Substitutions in a nanobody against a CdiI immunity protein domain

The target was a CdiI immunity protein domain-containing protein from Acidobacteriota; the sequence used may be just one domain of it.

Target sequence: MTDQQIADYLRSNGYPEHLVRAGRAGLIDHWRRFVEQVERGYKFGLEDYRNDLDLRGILAMLEIDDAVQDLDRRFEALLTNRTTRVWETSAGDPFWDFGYPENAGLQLLEDIRNEGLIS

Starting nanobody: EVQLVESGGGLVQAGGSLRLSCAASGFTLSSYYTTWYRQAPGKEREWVAAIDKTDDIYYADSVKGRFTISRDNSKNTVYLQMNSLKPEDTAVYYCNVFRFRYGGAAKNYWGQGTQVTVSS

Backbone model:
């Protein structure tokens, strides 16, 4: 997708103007910040984690996958229990729908357990 | 019922300070990206400051060093401390929160705004 098509998508779907102006680079930056948060230790719950994964589904829909390959490798390397589906962000069973960060804090692990996704 | 309410605006002399609040009800602020915007009469709305759910903080160049954004999760409130105010800071200040959403429109909430007037 072109930069203009990405801006049009963001505007028509109600994203704030600073993100619309940042466009592709802004979306990549938000994904980078999520990956860095995971590397430092993800401290939020399952609902928050699922919302962060929705960004990755948007990147796939906007055809930005190539620009985030290195970030994806860093994120995927942190995942454990990859046979467990934790979300359904997009079609095709992408890697980010499965497992969760091995260094996740207690809130995420407790939420996953409470939803019966692990024992 | 989801709601954002800005408060703390008013009239202040140049060089003065104000603290704006953005209080949320019906949802948890810490799970959203929160941004302060402002709009002066006859001008486009401009981004001012943002705090994300990982506590990373961003400022527009025009306010860096003078404004401070913070969040108190126990009060479900985001603040904008505005120091060294200038007449060009006069605007309606808006609080916005959004969440990325695959397969639909962003979940996006705006407050009604609070007026800040800085006299020379």
């Amino acid at each position: 997708m072109t930069d203009q098509q990405i801006a049009d998508y963001l505007r028509s779907n109600g994203y704030p103007e600073h993100l619309v102006r940042a466009g592709r680079a802004g979306l990549i930056d938000h994904w980078r910040r999520f990956v860095e948060q995971v590397e430092r230790g993800y401290k939020f719950g399952l609902e928050d984690y699922r919302n962060d994964l929705d960004l990755r589904g948007i990147l796939a829909m906007l055809e930005i996958d190539d620009a985030v390959q290195d970030l994806d490798r860093r994120f995927e390397a942190l995942l454990t229990n990859r046979t467990t589906r934790v979300w359904e962000t997009s079609a095709g069973d992408p890697f980010w729908d499965f497992g969760y960060p091995e260094n996740a804090g207690l809130q995420l692990l407790e939420d996953i357990r409470n939803e019966g996704l692990i024992s | 019922e989801v709601q954002l309410v800005e408060s703390g605006g008013g009239l202040v002399q140049a060089g003065g300070s104000l603290r704006l609040s953005c209080a949320a009800s019906g949802f948890t602020l810490s799970s959203y990206y929160t941004t302060w915007y402002r709009q002066a009469p006859g001008k486009e709305r401009e981004w001012v400051a943002a705090i994300d759910k990982t506590d990373d903080i961003y400022y527009a160049d025009s306010v860096k060093g003078r404004f401070t954004i913070s969040r108190d999760n126990s009060k479900n409130t985001v603040y904008l401390q505005m120091n060294s105010l200038k007449p060009e800071d006069t605007a309606v200040y808006y609080c916005n929160v959004f969440r990325f959403r695959y397969g639909g429109a962003a979940k996006n909430y705006w407050g009604q705004g609070t007026q800040v007037t800085v006299s020379s």

The site was mostly helical, running across target residues N13 to R21, L27 to Q37 and Y42 to I58. Numbering is sequential along each chain and follows no antibody scheme. Every structure and binding effect described here was predicted, and none was measured. Each round modified the working design, the best so far, and was judged against it.

1. The substitutions T54→V in CDR2 and A106→F in CDR3 gave a large predicted loss. Valine, like threonine, only grazed target Q37. A106 had lain against target Y15 and formed a backbone hydrogen bond with N13, whereas phenylalanine touched G14 instead. The neighbouring binder A105 also left target N13, suggesting that the ring displaced this stretch of loop.

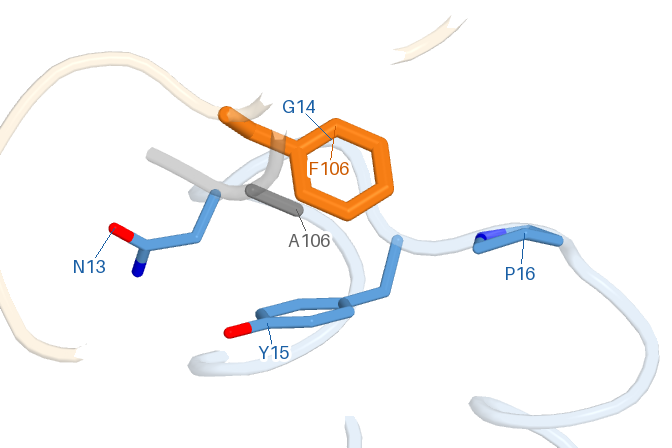
A106→F beside target N13, G14, Y15 and P16, with the old side chain gray, the new one orange and target residues blue. Dashes in these pictures mark polar contacts in a single prediction; the text counts only contacts that most of the models share.

2. With Y33→E in CDR1 and F98→R in CDR3, predicted affinity was much lower. Glutamate traded contact with target H30 for a hydrogen bond to H18. Arginine bonded to the target's G14 backbone but gave up packing against Y15 and P16. The nanobody shifted, and the new polar contacts apparently could not replace the aromatic ones.

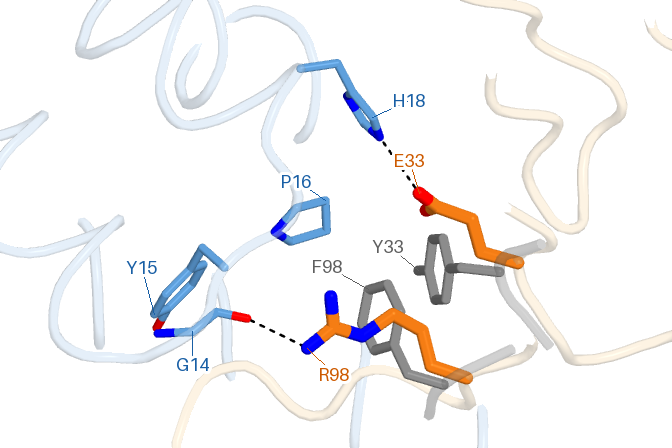
F98→R and Y33→E near target G14, Y15, P16 and H18, with the old binder overlaid on the new pose.

3. T54→S and Y102→L were predicted to be harmless together but no better, so the working design stood. Serine rested against target R33. In CDR3, leucine kept the tyrosine's backbone hydrogen bond to target D54 and its packing on D54, G57, I58, M61 and T89, losing only S90. An aromatic ring seemed dispensable there.

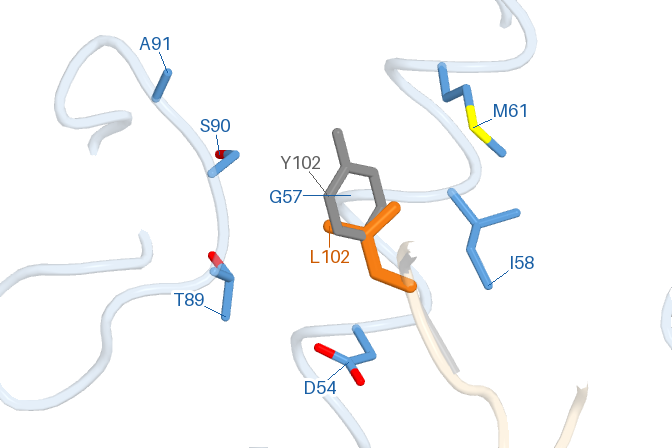
Y102→L with target D54, G57, I58, M61, T89, S90 and A91.

4. F98→Q alone produced a large predicted loss. The phenylalanine had covered target Y15 and P16, but glutamine only brushed G14 and P16. The pose moved again, and binder F100 lost target L19. This nonpolar patch probably needed the broad face of the ring to hold the nanobody in place.

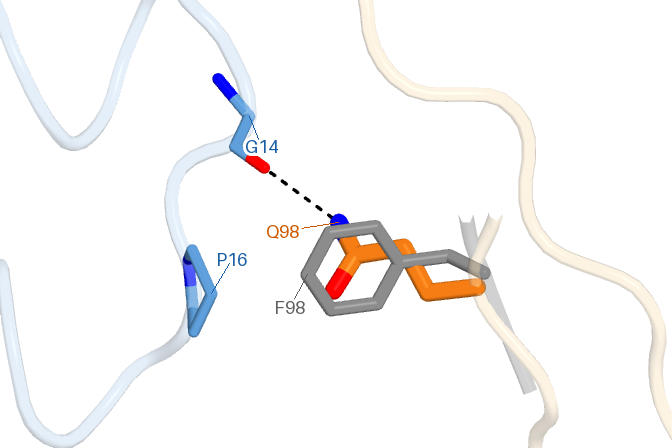
F98→Q near target G14 and P16, with the old binder overlaid on the new pose.

5. S31→T in CDR1 left predicted affinity essentially unchanged and was not kept. Threonine sat more closely against target D48 than serine had, but an extra methyl group would be expected to offer an acidic residue little.

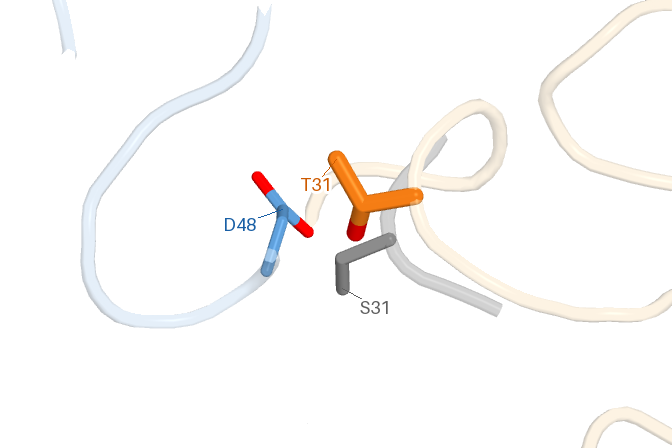
S31→T next to target D48.

6. The predicted effect of R99→L with G104→N, both in CDR3, was negative. Leucine could not replace the arginine's salt bridge to target E47 and scarcely reached N51. Binder position 104 remained peripheral, while binder R101 lost its backbone hydrogen bond to target Y15. The missing charge was a plausible cause, though replacing glycine may also have constrained the loop.

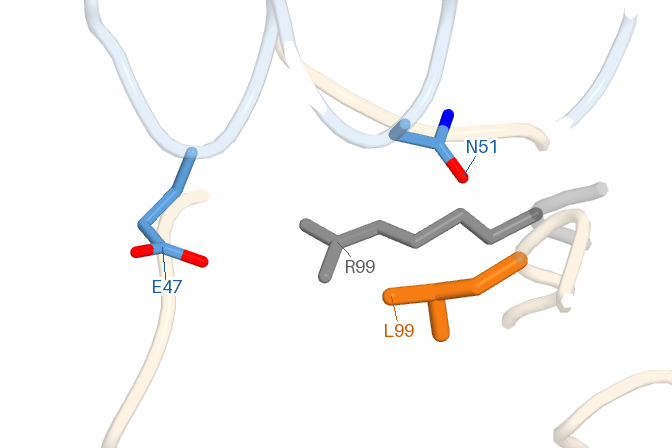
R99→L with target E47 and N51.

7. N96→T, at the base of CDR3, was neutral in the prediction and was set aside. Neither side chain made a lasting contact with the target.

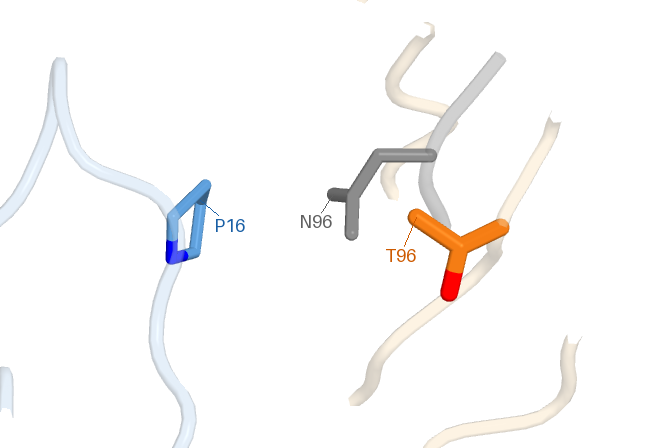
N96→T, shown with target P16.

8. Y58→F in CDR2 with Y102→G was predicted to be very harmful. Phenylalanine lacked the hydroxyl for a hydrogen bond to target R33 and lay against H18 instead. Glycine gave up the backbone bond to target D54 and nearly all the packing around G57 and I58. Since leucine had served at binder position 102, losing that side chain entirely was the likelier cause.

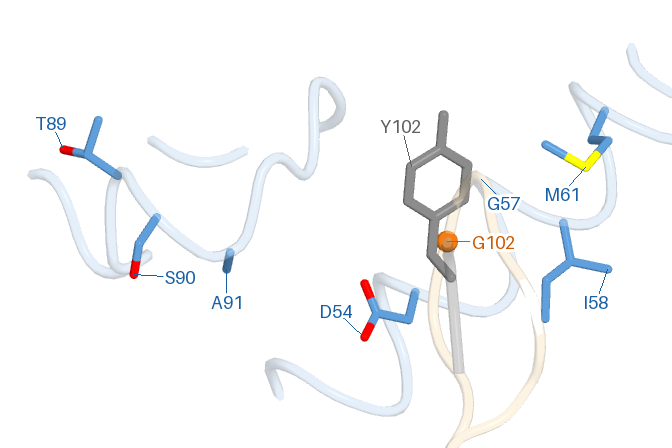
Y102→G with target D54, G57, I58, M61, T89, S90 and A91.

9. Y33→I and Y58→I brought a predicted gain, and the pair entered the working design. Binder I33 still met target H30, while binder I58 exchanged the hydrogen bond to target R33 for packing against H18. Framework T35 also gained a hydrogen bond to that histidine. Smaller nonpolar side chains may have let this face settle better, though their contributions could not be separated.

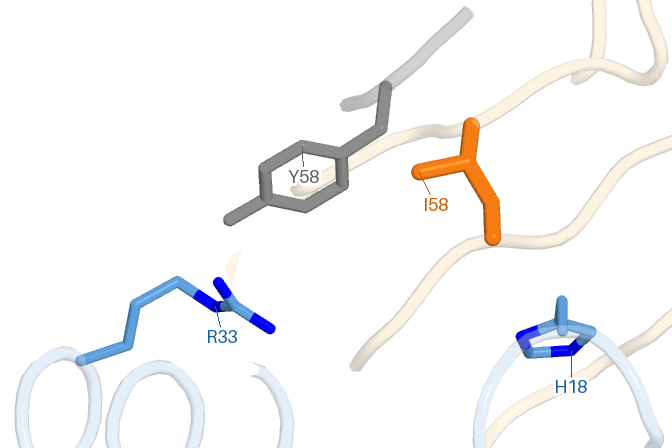
Y58→I with target H18 and R33.

10. Predicted affinity fell sharply with F98→L and R99→P. F98 had contacted target Y15, P16 and L19, and R99 had engaged E47 and N51. The variant could not be placed reliably on the target, so its contacts were unknown. Losing both ring and charge, with proline restricting the backbone, could have disrupted CDR3.

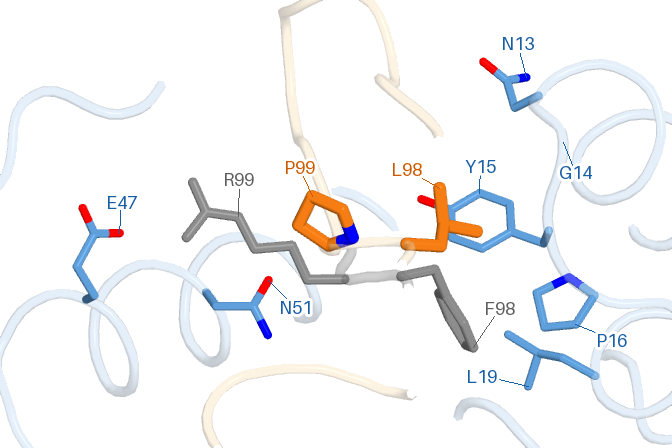
F98→L and R99→P with target N13, G14, Y15, P16, L19, E47 and N51.

11. R99→S with F100→L gave a predicted loss. Serine dropped the salt bridge to target E47. F100 had filled a largely hydrophobic pocket of target Y15, L19, L27, H30, L55 and I58, with a backbone hydrogen bond to N51; leucine retained only Y15 and I58. Either the underfilled pocket or the lost charge could have been responsible.

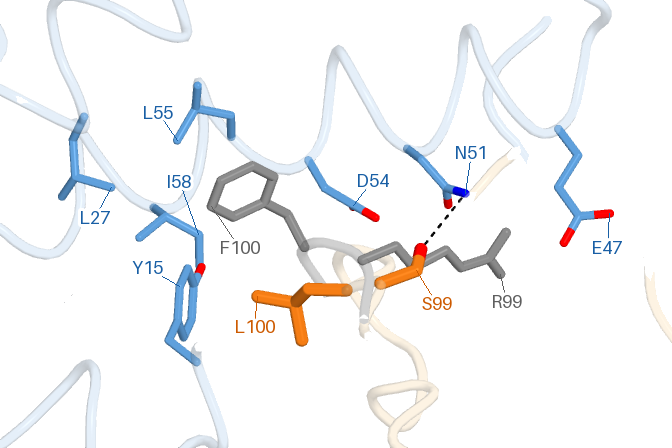
F100→L and R99→S with target Y15, L27, E47, N51, D54, L55 and I58.

12. For T54→Y alone, predicted affinity was higher, and the substitution was carried forward. Threonine had hardly touched target R33. Tyrosine reached F34, Q37 and F44 on the target and hydrogen-bonded to its D52, so the ring and hydroxyl seemed to suit a mixed aromatic and polar patch. Framework Y37 and W47 also picked up target E17, although some contacts elsewhere lapsed.

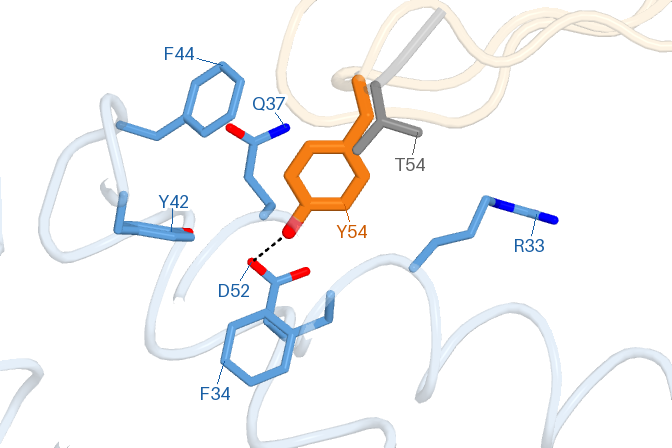
T54→Y with target R33, F34, Q37, Y42, F44 and D52.

13. D56→A and I58→F in CDR2 were predicted to be helpful and joined the working design. Alanine stayed against target R33 without the aspartate's salt bridge, and phenylalanine kept the contact with target H18. Binder I33, W47 and Y54 gained target P16, R21 and H30, respectively, so a closer overall fit may have outweighed the lost charge pair. The result also pointed to Y102→G as the trouble in round 8.

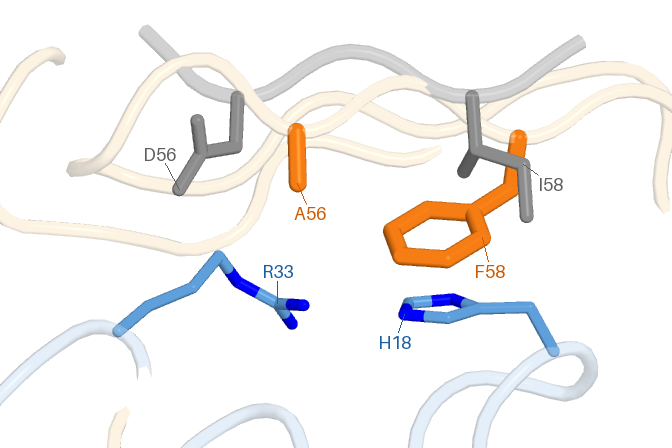
D56→A and I58→F with target H18 and R33.

14. I33→H with G104→R had a negative predicted effect. Histidine kept target H30 but lost P16, and arginine only skimmed N13. The contacts of binder W47 and Y54 gained in round 13 disappeared, although CDR3 made some new ones. Isoleucine may have fitted better against the proline, but the second substitution left this uncertain.

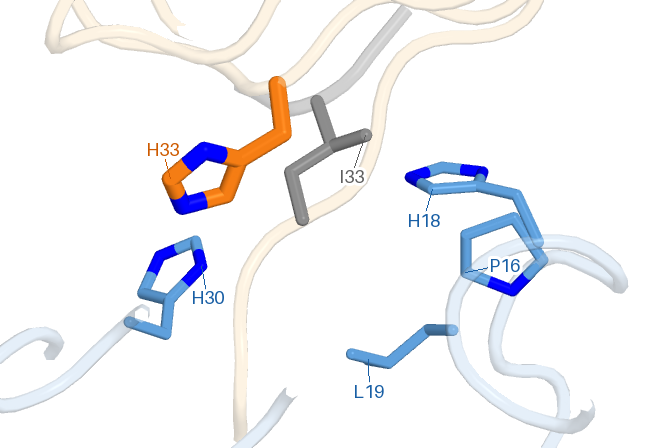
I33→H with target P16, H18, L19 and H30.

15. Predicted affinity was lower with D52→S and A56→G in CDR2. Binder D52 had touched target H30 and formed a salt bridge with R33, whereas serine held neither. Glycine removed most of the alanine's contact with the same arginine. Loosening the hold on target R33 probably accounted for the decline.

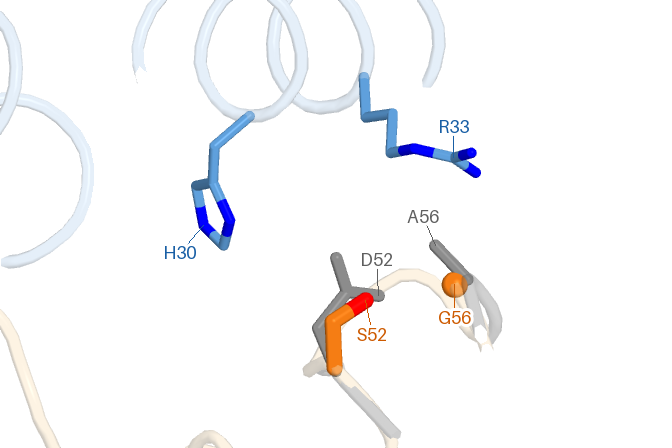
D52→S and A56→G with target H30 and R33.

16. K53→L and Y54→Q in CDR2 were predicted to be harmful. Leucine lost the salt bridge to target D52 and most contact with F44. Glutamine hydrogen-bonded to target R33 but abandoned H30, F34, Q37, F44 and D52. Given round 12, removing the tyrosine likely explained at least part of this.

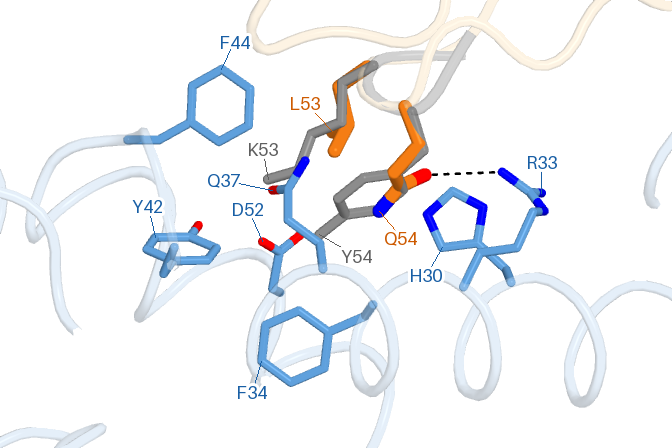
Y54→Q and K53→L with target H30, R33, F34, Q37, Y42, F44 and D52.

17. K53→R with N108→Y in CDR3 made no appreciable predicted difference, and neither was kept. Arginine reproduced the lysine's contact with target F44 and its salt bridge to target D52. Tyrosine gave up the asparagine's hydrogen bond to the target's G14 backbone without evident cost.

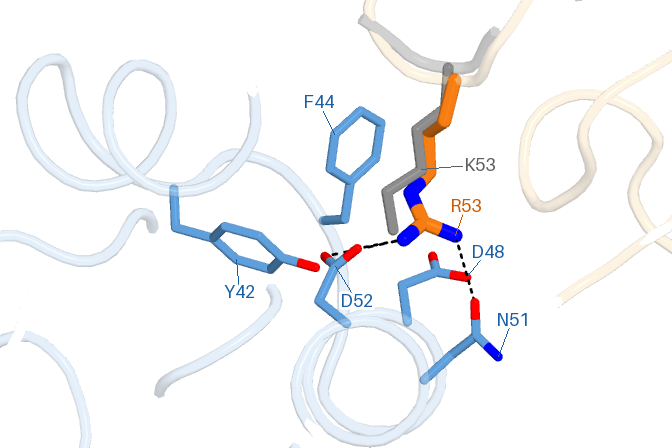
K53→R with target Y42, F44, D48, N51 and D52.

18. The predicted effect of K53→A with Y102→R was neutral, leaving the working design unchanged. Alanine still touched target F44 but lost the salt bridge to target D52. Arginine stayed against target D54 and G57, trading the backbone hydrogen bond and the contact with target I58 for a salt bridge to D93. Either the binder's lysine mattered little or the new contacts compensated.

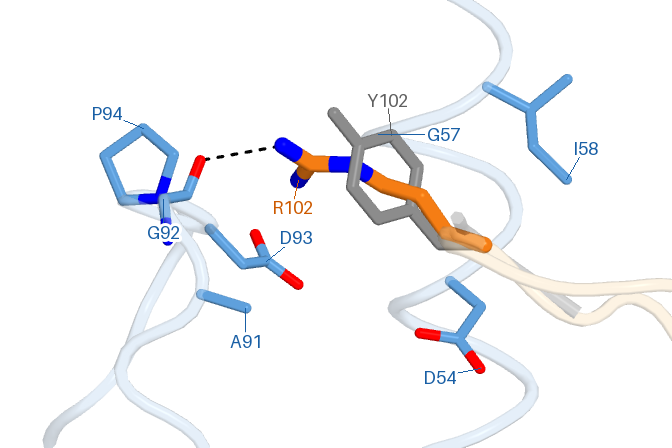
Y102→R with target D54, G57, I58, A91, G92, D93 and P94.

The best design overall came from round 13 and differed from the start by Y33→I, T54→Y, D56→A and Y58→F. Its predicted affinity was much higher than the start's, and its interface was modelled with confidence.

Final nanobody: EVQLVESGGGLVQAGGSLRLSCAASGFTLSSYITTWYRQAPGKEREWVAAIDKYDAIFYADSVKGRFTISRDNSKNTVYLQMNSLKPEDTAVYYCNVFRFRYGGAAKNYWGQGTQVTVSS

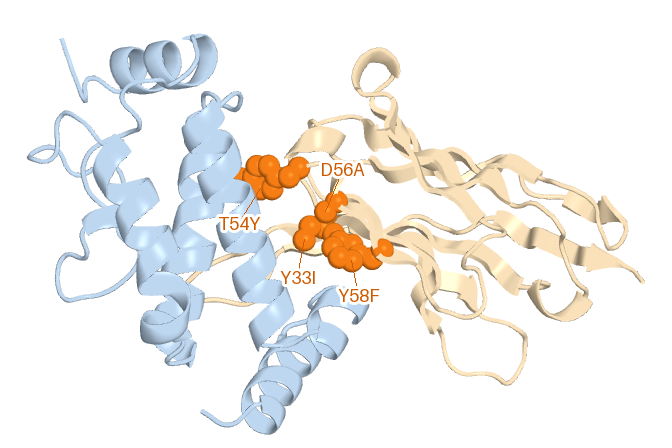
The final complex, with the target pale blue, the binder pale orange and side chains that differ from the start as orange spheres.

Against this target, the predictions favored an aromatic core: binder F98 over target Y15 and P16, F100 in the neighbouring hydrophobic pocket, and Y54 reaching target F34, Q37, F44 and D52. Support was most direct for F98 and Y54, each tested alone. Around that core, they favored binder R99 near target E47 and D48, binder D52 paired with target R33, and nonpolar binder residues I33, A56 and F58 against the target's P16 and H30, R33, and H18, respectively. Binder position 102 accepted tyrosine, leucine or arginine, and positions 31, 53, 96 and 108 showed some latitude.

The clearest thing to avoid was a polar replacement for binder F98. On the weaker evidence of paired substitutions, the predictions also disfavored removing the binder's charges at 52 and 99, shrinking 100, placing glycine at 102, using glutamate or histidine at 33, and adding bulk at 104 or 106.